# Editing a minibinder against an archaeal phosphoglycerate mutase

The target was an archaeal 2,3-diphosphoglycerate-dependent phosphoglycerate mutase.

Target sequence: MELAIYLFRHGHVTDKNIFCGWLDLPLSKKGIKEAQTLAKKLSKEKIDVGFCSDQIRGKQCLAEVLKYHKNAKVIVDVRICERNYGELTGHKKEEFKSKFPKEYEEIHRGYNANIPSGENFSDVSKRVFSFMNDLFEFMQKEKCNVAISAHTNSLRLIQEYMENLSKEEATKLEHKPENYKKYVINFE

Starting binder: EEEEEEFDFDEDSEEELDRFAERLAELAKKRGINKEKALAFLRELFAKGLRITKMIIHDKNRIEILLSDGGTLYIHPKGLVISADN

Predicted structure:
């Protein structure tokens, strides 16, 4: 039995390049256009269920995609929300990188970095992998093709799960908002 | 320790299919993939016009199988997974 996952991230919320995290910002005009471009690419695919986090930018991106999949169901799951940046939330990444380049590298590449009041990749992986285990069971039971509207870091960890990436490889992944990753799964 | 094996399926050579199916079954036996399942999967791939170009063995848990269209096949606990960027 062959089923598909379509994995993508939301478009831009701002041009300032901040630690967005759990700050619930909507998509910008640019972000909406990016989601519309993505939606056209996915318009001929089969999507039965769309998953997004509780964050509005992920919901908006999925809504654009599902305009071409009007019978698709939407499921909100908080386990795929963006990394919580804690006390870094709202700060500009380039300013932080300039002032604290070693700390910035540890946050971006260190799987077990300490982020006050926030999450490191290890923390995010626990909730994202839990979601992915449930998703595989759900897909197999419901025999459905799914879309996942994720965020930068939750998407990295979904790819780690799907591709058995090393921790170093997963933290280095980059994704364009107008692109998607397709996984075709042959279930037993 | 990383290993690489390159494959060139000039045609739908039964010997190359058999060799690869046996190798895939060896590497994926914990996932319940025997030679018969590997052959069936390979024939399905070939029917879609896909060919295997390279196998990269990173470790016992991570094997990447490169496809002619730029996609990658992974051996996952829940089944065989083909990925593609779009």
């Amino acid at each position: 039995m062959e089923l598909a996952i379509y994995l993508f991230r939301h478009g831009h919320v701002t041009d300032k390049n901040i630690f967005c995290g759990w700050l619930d910002l909507p998509l910008s005009k640019k972000g909406i256009k990016e989601a519309q471009t993505l939606a056209k690419k996915l318009s001929k695919e089969k999507i039965d269920v769309g998953f997004c986090s509780d964050q509005i930018r992920g919901k908006q991106c999925l809504a654009e995609v599902l305009k071409y999949h009007k019978n698709a169901k939407v499921i909100v799951d908080v386990r795929i929300c963006e990394r919580n940046y804690g006390e870094l939330t709202g700060h500009k990444k380039e300013e932080f990188k300039s002032k604290f380049p070693k700390e910035y590298e540890e946050i971006h590449r260190g799987y077990n970095a300490n982020i006050p009041s926030g999450e490191n990749f290890s923390d995010v992986s626990k909730r994202v992998f839990s979601f992915m285990n449930d998703l595989f069971e759900f897909m197999q039971k419901e025999k459905c093709n799914v879309a996942i509207s994720a965020h930068t870091n939750s998407l990295r960890l979904i790819q780690e799960y799907m591709e058995n990436l090393s921790k170093e490889e997963a933290t280095k992944l980059e994704h364009k908002p107008e692109n998607y990753k397709k996984y075709v799964i042959n279930f037993e | 320790e990383e290993e690489e094996e390159e494959f060139d399926f000039d045609e739908d050579s039964e010997e190359e299919l058999d060799r690869f199916a046996e190798r895939l079954a060896e590497l994926a036996k914990k996932r319940g993939i025997n030679k018969e399942k590997a052959l069936a999967f390979l024939r399905e791939l070939f029917a879609k016009g896909l060919r295997i170009t390279k196998m990269i063995i990173h470790d016992k848990n991570r094997i990447e199988i490169l496809l002619s269209d730029g996609g990658t096949l992974y051996i996952h606990p829940k089944g065989l997974v083909i990925s593609a960027d779009n």

Every structure and every gain, loss or tie described here was computed, not measured.

1. When S83R was introduced, predicted binding improved. In the binder's last strand, S83 had rested against target Y183, whereas R83 made a backbone hydrogen bond with target V184. Binder L80 traded its backbone bond to target N186 for nonpolar contact with F136 and I185. The strand apparently slid by one residue, which may have mattered more than the new charge. This variant became the incumbent.

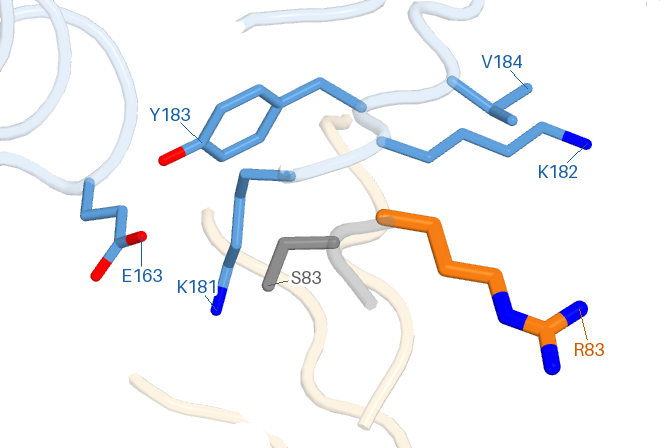
S83R near target E163 and K181 to V184, with the old side chain gray, the new one orange and target residues blue. Throughout, dashed lines are the polar contacts of just the one model drawn; the text counts only contacts that most of the models share.

2. Due to Y74N/H76L/V81K, the modelled interaction was undermined. The binder docked differently: strand positions 74 and 76 left target E163, F136 and Y161 to pair with the target strand around V184. Position 81 lost its backbone bond to target N186. No single edit could be blamed, and the incumbent stayed.

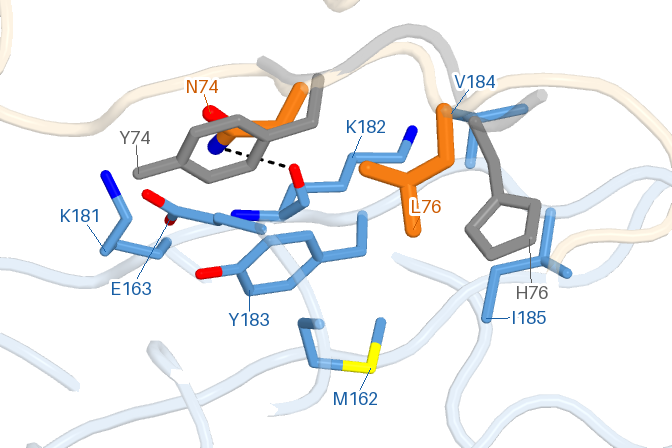
Y74N and H76L near target M162, E163 and K181 to I185, with the old binder laid onto the new pose.

3. Once P77S was introduced, the predicted interaction persisted almost unaltered. The loop proline had leaned on target N164, and serine only grazed it, suggesting that this contact contributed little. The edit was not kept.

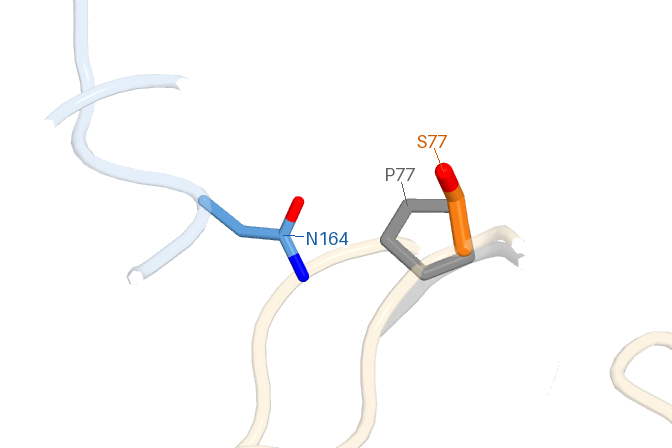
P77S beside target N164.

4. With R62F in the incumbent, predicted binding was greatly weakened. From the binder's third strand, R62 had lain along target N164 and L165, hydrogen-bonded to the N164 backbone and formed a salt bridge with E169. Phenylalanine touched target E163 and N164 but could make neither polar bond, and the pose shifted. This site seemed to need a long, positive hydrogen-bond donor, and R62 stayed.

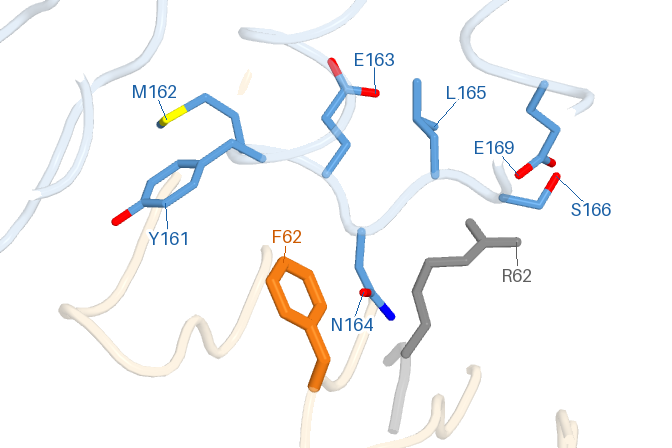
R62F beside target Y161 to S166 and E169.

5. K48D/N61V/R83Q undermined the computed interaction and was dropped. Shortening helix residue K48 and reversing its charge removed a salt bridge with target E2. Loop position 61 still only brushed target N164, and Q83 kept the backbone bond to V184. The lost bridge was a plausible cause, though no variant isolated it.

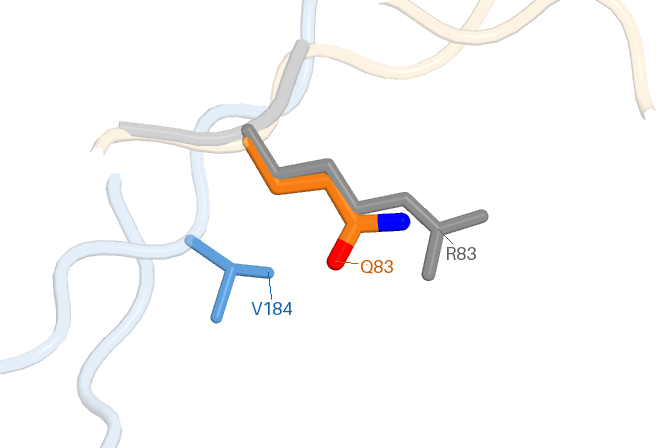
R83Q beside target V184.

6. After K78Q, the predicted interaction was about as strong as before. The loop lysine had skimmed target N133, F136 and Y161, while glutamine formed a hydrogen bond with N133. That bond brought no evident benefit, perhaps because exposed polar groups bond to water just as readily. K78 was retained.

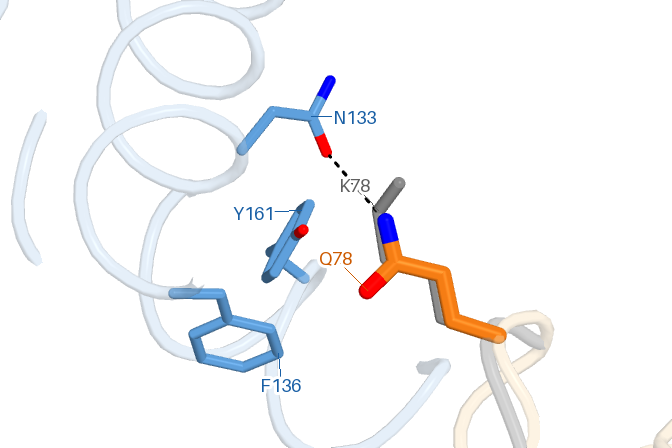
K78Q near target N133, F136 and Y161.

7. When I82F was introduced, predicted binding was essentially unchanged. Strand residue I82 had nestled against target M162, Y183 and I185. Phenylalanine instead lay against V184 and paired with its backbone, while binder L80 regained its bond to target N186. The strand seemed to have slipped back toward its starting alignment, at no clear net cost. The incumbent stood.

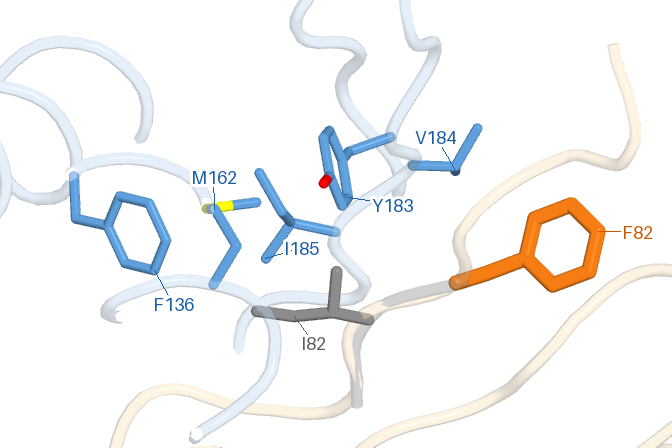
I82F among target F136, M162, Y183, V184 and I185.

8. Due to A38V/A40R, the modelled interaction was reinforced. Neither position, both in the binder's second helix, made lasting contact with the target before or after. Binder E44 was no longer close to the like-charged target E2, which may have helped, but the contacts offered no direct explanation. Both edits were carried forward.

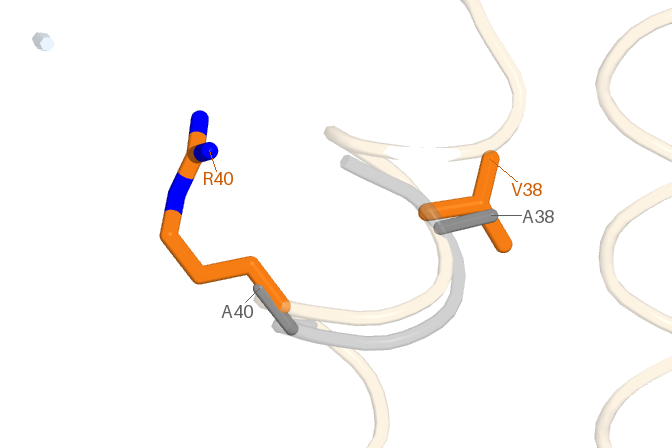
A38V and A40R, with no target residue close enough to draw.

9. Once E44Q/R62K/K78E was introduced, the predicted interaction weakened sharply. Helix residue Q44 gained a hydrogen bond to target N186, while E78 gave up the lysine's contact with F136. K62 preserved the salt bridge with target E169 but lost L165 and the bond to the N164 backbone. Charge alone may not have sufficed at 62, although the other edits clouded that reading. None was kept.

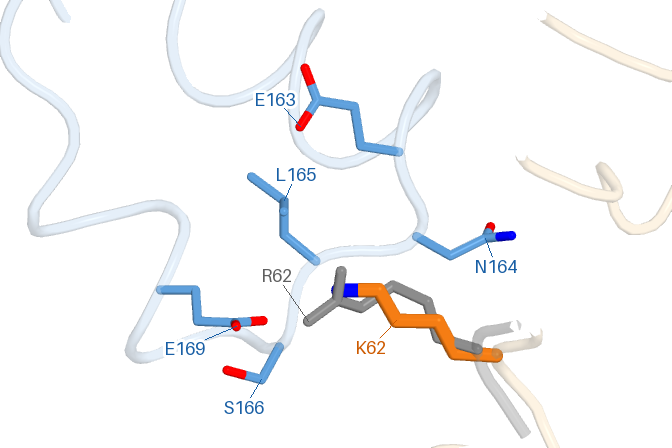
R62K beside target E163 to S166 and E169.

10. K78Q, tried again on the newer incumbent, left predicted binding much the same. Here the lysine had rested on target N133 and F136, and glutamine made only glancing contact with them and Y161. Again this loop position seemed to tolerate a neutral side chain, and the incumbent was unchanged.

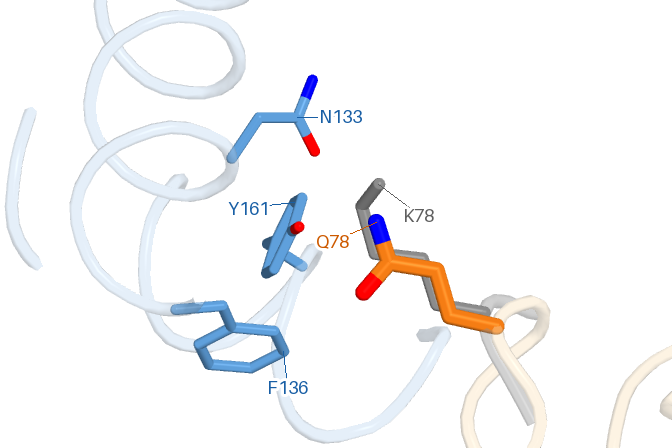
K78Q alongside target N133, F136 and Y161.

11. Due to R83E, the computed interaction was severely undermined. Glutamate formed a salt bridge with target K181 and touched Y183, but sat near the negative E163 and lost the backbone bond to V184. The pose shifted, taking binder L80 off target F136 and I185. Repulsion and lost packing probably outweighed the new bridge, so R83 stayed.

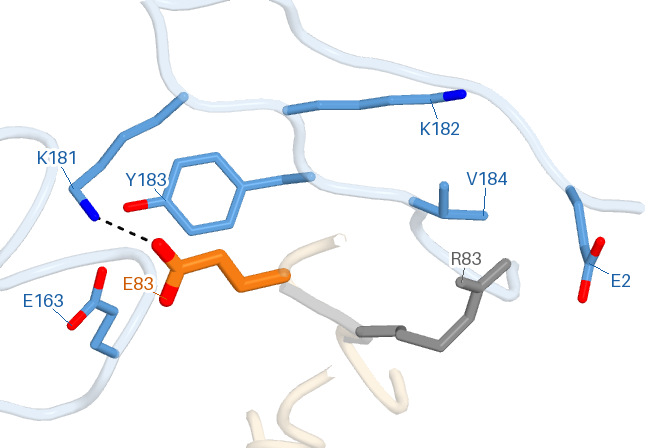
R83E near target E2, E163 and K181 to V184.

12. Once N61M/H76N/D85F was introduced, the predicted interaction strengthened. Near the end of the last strand, F85 kept the aspartate's backbone bond to target K182, added one to K181 and lay across K182 and V184. An aromatic ring suits valine and the greasy stem of lysine. M61 just reached target N164, while N76 surrendered the histidine's close contact with F136, Y161 and M162. Binder I75 gained a backbone bond to target N164, and I82 reached F136. The credit could not be divided, and all three edits joined the incumbent.

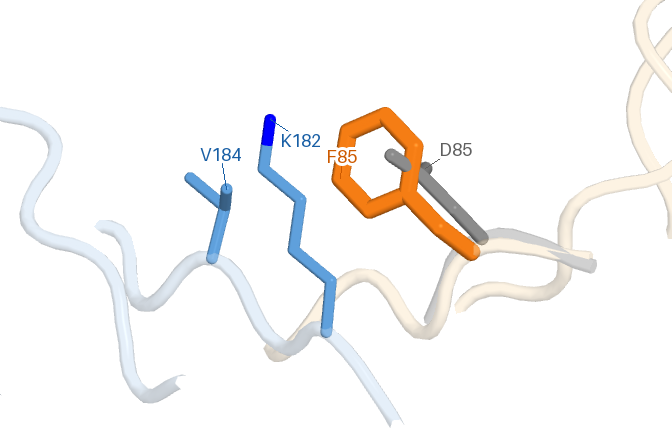
D85F beside target K182 and V184.

13. When K37R was introduced, predicted binding was weakened. The helix lysine had no lasting partner, whereas arginine formed a salt bridge with target E188 and a hydrogen bond to the N186 backbone. However, the pose shifted and binder L80 left target F136, I185 and F187. The polar gains apparently did not repay that nonpolar loss, and the edit was discarded.

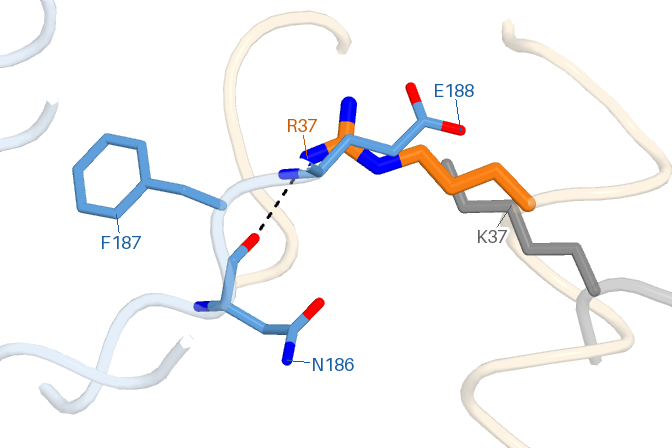
K37R near target N186, F187 and E188.

14. F41H undermined the modelled interaction badly and was not kept. In the second helix, F41 had hardly reached target N186, while histidine pressed against it and formed a hydrogen bond. Elsewhere, binder K48 lost its bridge to target E2, and I75 its bond to N164. The phenylalanine may have supported the binder's own fold, a role that target contacts would not reveal.

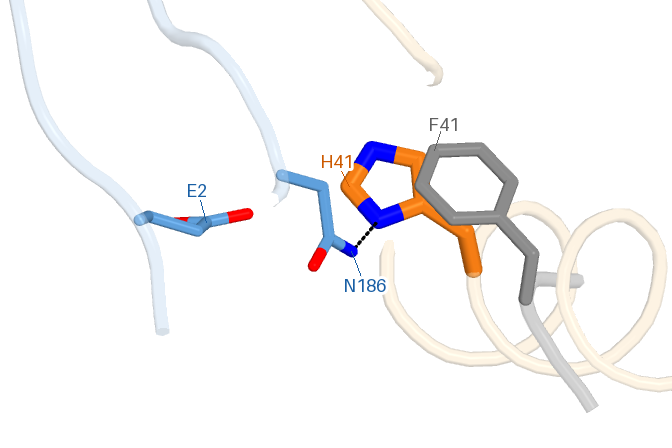
F41H near target E2 and N186.

15. With K37E/F41Y/I82F, the predicted interaction weakened greatly. E37 placed a negative charge near target E188, Y41 leaned on N186, and F82 held M162, Y183 and I185 but not F136. Binder I75 and F85 lost backbone bonds to target N164 and K181, respectively. Since I82F alone had been neutral on an earlier incumbent, the helix edits were plausible but unproven culprits. All were dropped.

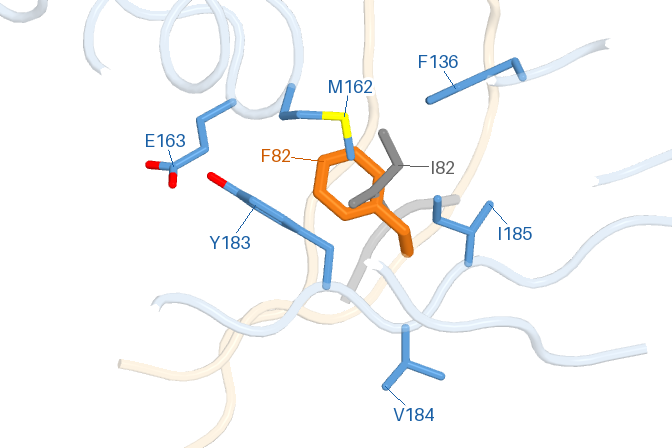
I82F among target F136, M162, E163 and Y183 to I185.

16. When K37R/Y74W/N76L was introduced, predicted binding was far weaker. The complex could not be modelled reliably, so there were no new contacts to read. Tryptophan replaced the tyrosine that had hugged and hydrogen-bonded to target E163, position 76 had been only loosely engaged, and K37R had already hurt on its own. The incumbent remained.

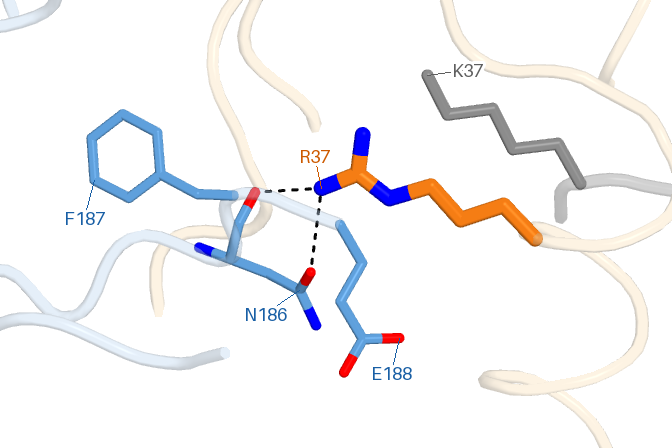
K37R with target N186, F187 and E188.

17. Due to L17I, the computed interaction was reinforced. This position in the binder's first helix had no persistent target contact with either side chain, so the interface did not explain the gain. Isoleucine may have adjusted the binder's internal packing. The edit was carried forward.

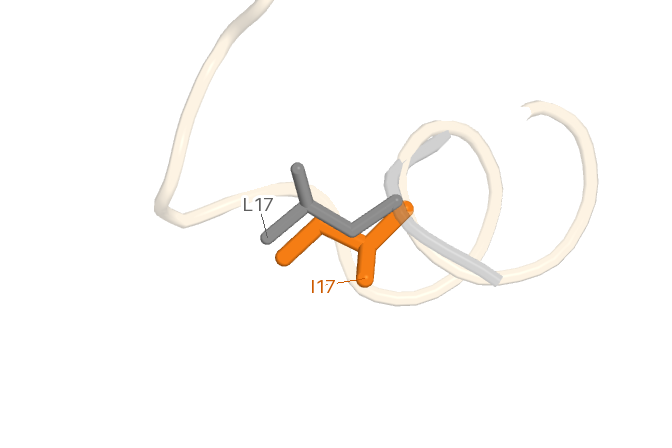
L17I, with no target residue close enough to draw.

18. Once R31F/R62K was introduced, the predicted interaction weakened steeply, and no trustworthy pose emerged. Loop residue R31 had only grazed target N164, while R62 had held N164, L165 and E169. The result fitted the earlier losses on replacing R62, though R31F may have contributed. Neither edit was kept.

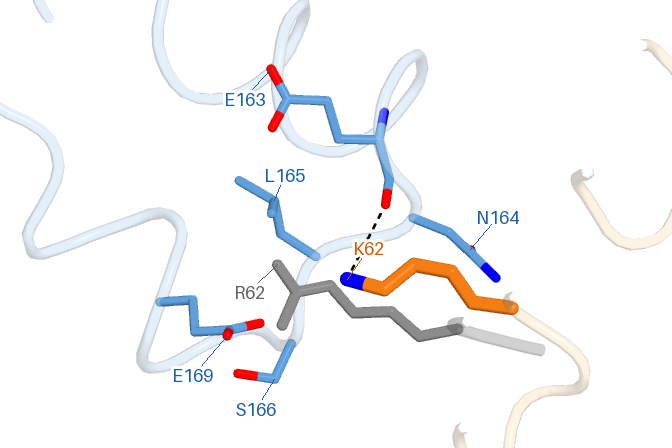
R62K with target E163 to S166 and E169.

The best design overall was variant 17, carrying L17I/A38V/A40R/N61M/H76N/S83R/D85F. It was predicted to bind far better than the starting design, with a confidently modelled interface.

Final binder: EEEEEEFDFDEDSEEEIDRFAERLAELAKKRGINKEKVLRFLRELFAKGLRITKMIIHDKMRIEILLSDGGTLYINPKGLVIRAFN

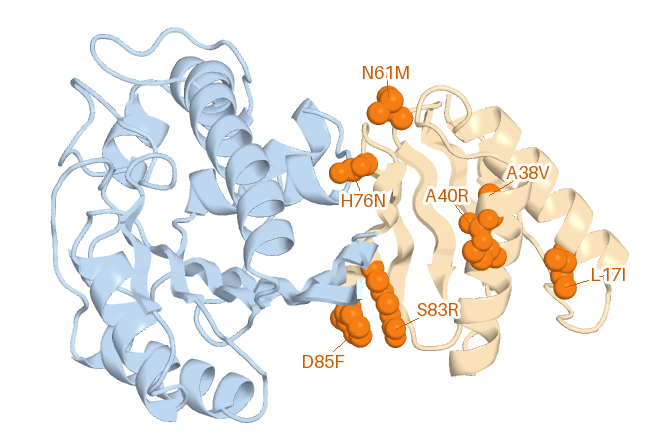
The whole final complex, with the target pale blue, the binder pale orange and side chains that differ from the start as orange spheres.

The predictions favored a binder strand paired with the target's C-terminal strand, through backbone bonds from binder positions 81, 83 and 85 to target N186, V184 and K182. Nonpolar side chains filled in around this pairing: binder L80 and I82 covered the patch formed by target F136, M162, Y183, I185 and F187, while F85 lay over K182 and V184. At binder position 83, arginine did better than serine or glutamate.

Beside the strand, the favored design met the target's acidic residues with arginine at 62 for E169, tyrosine at 74 for E163 and lysine at 48 for E2. The backbones of binder M61 and I75 bonded to target N164. Of these positions, 62 had the clearest support, since every variant that replaced its arginine fared far worse.

The predictions argued against acidic side chains near target E163, and possibly E2 and E188, against replacing binder F41, and against gaining a peripheral polar bond at the expense of L80's packing. Binder loop positions 77 and 78 tolerated neutral polar replacements, and positions away from the target, such as 17, were worth varying too.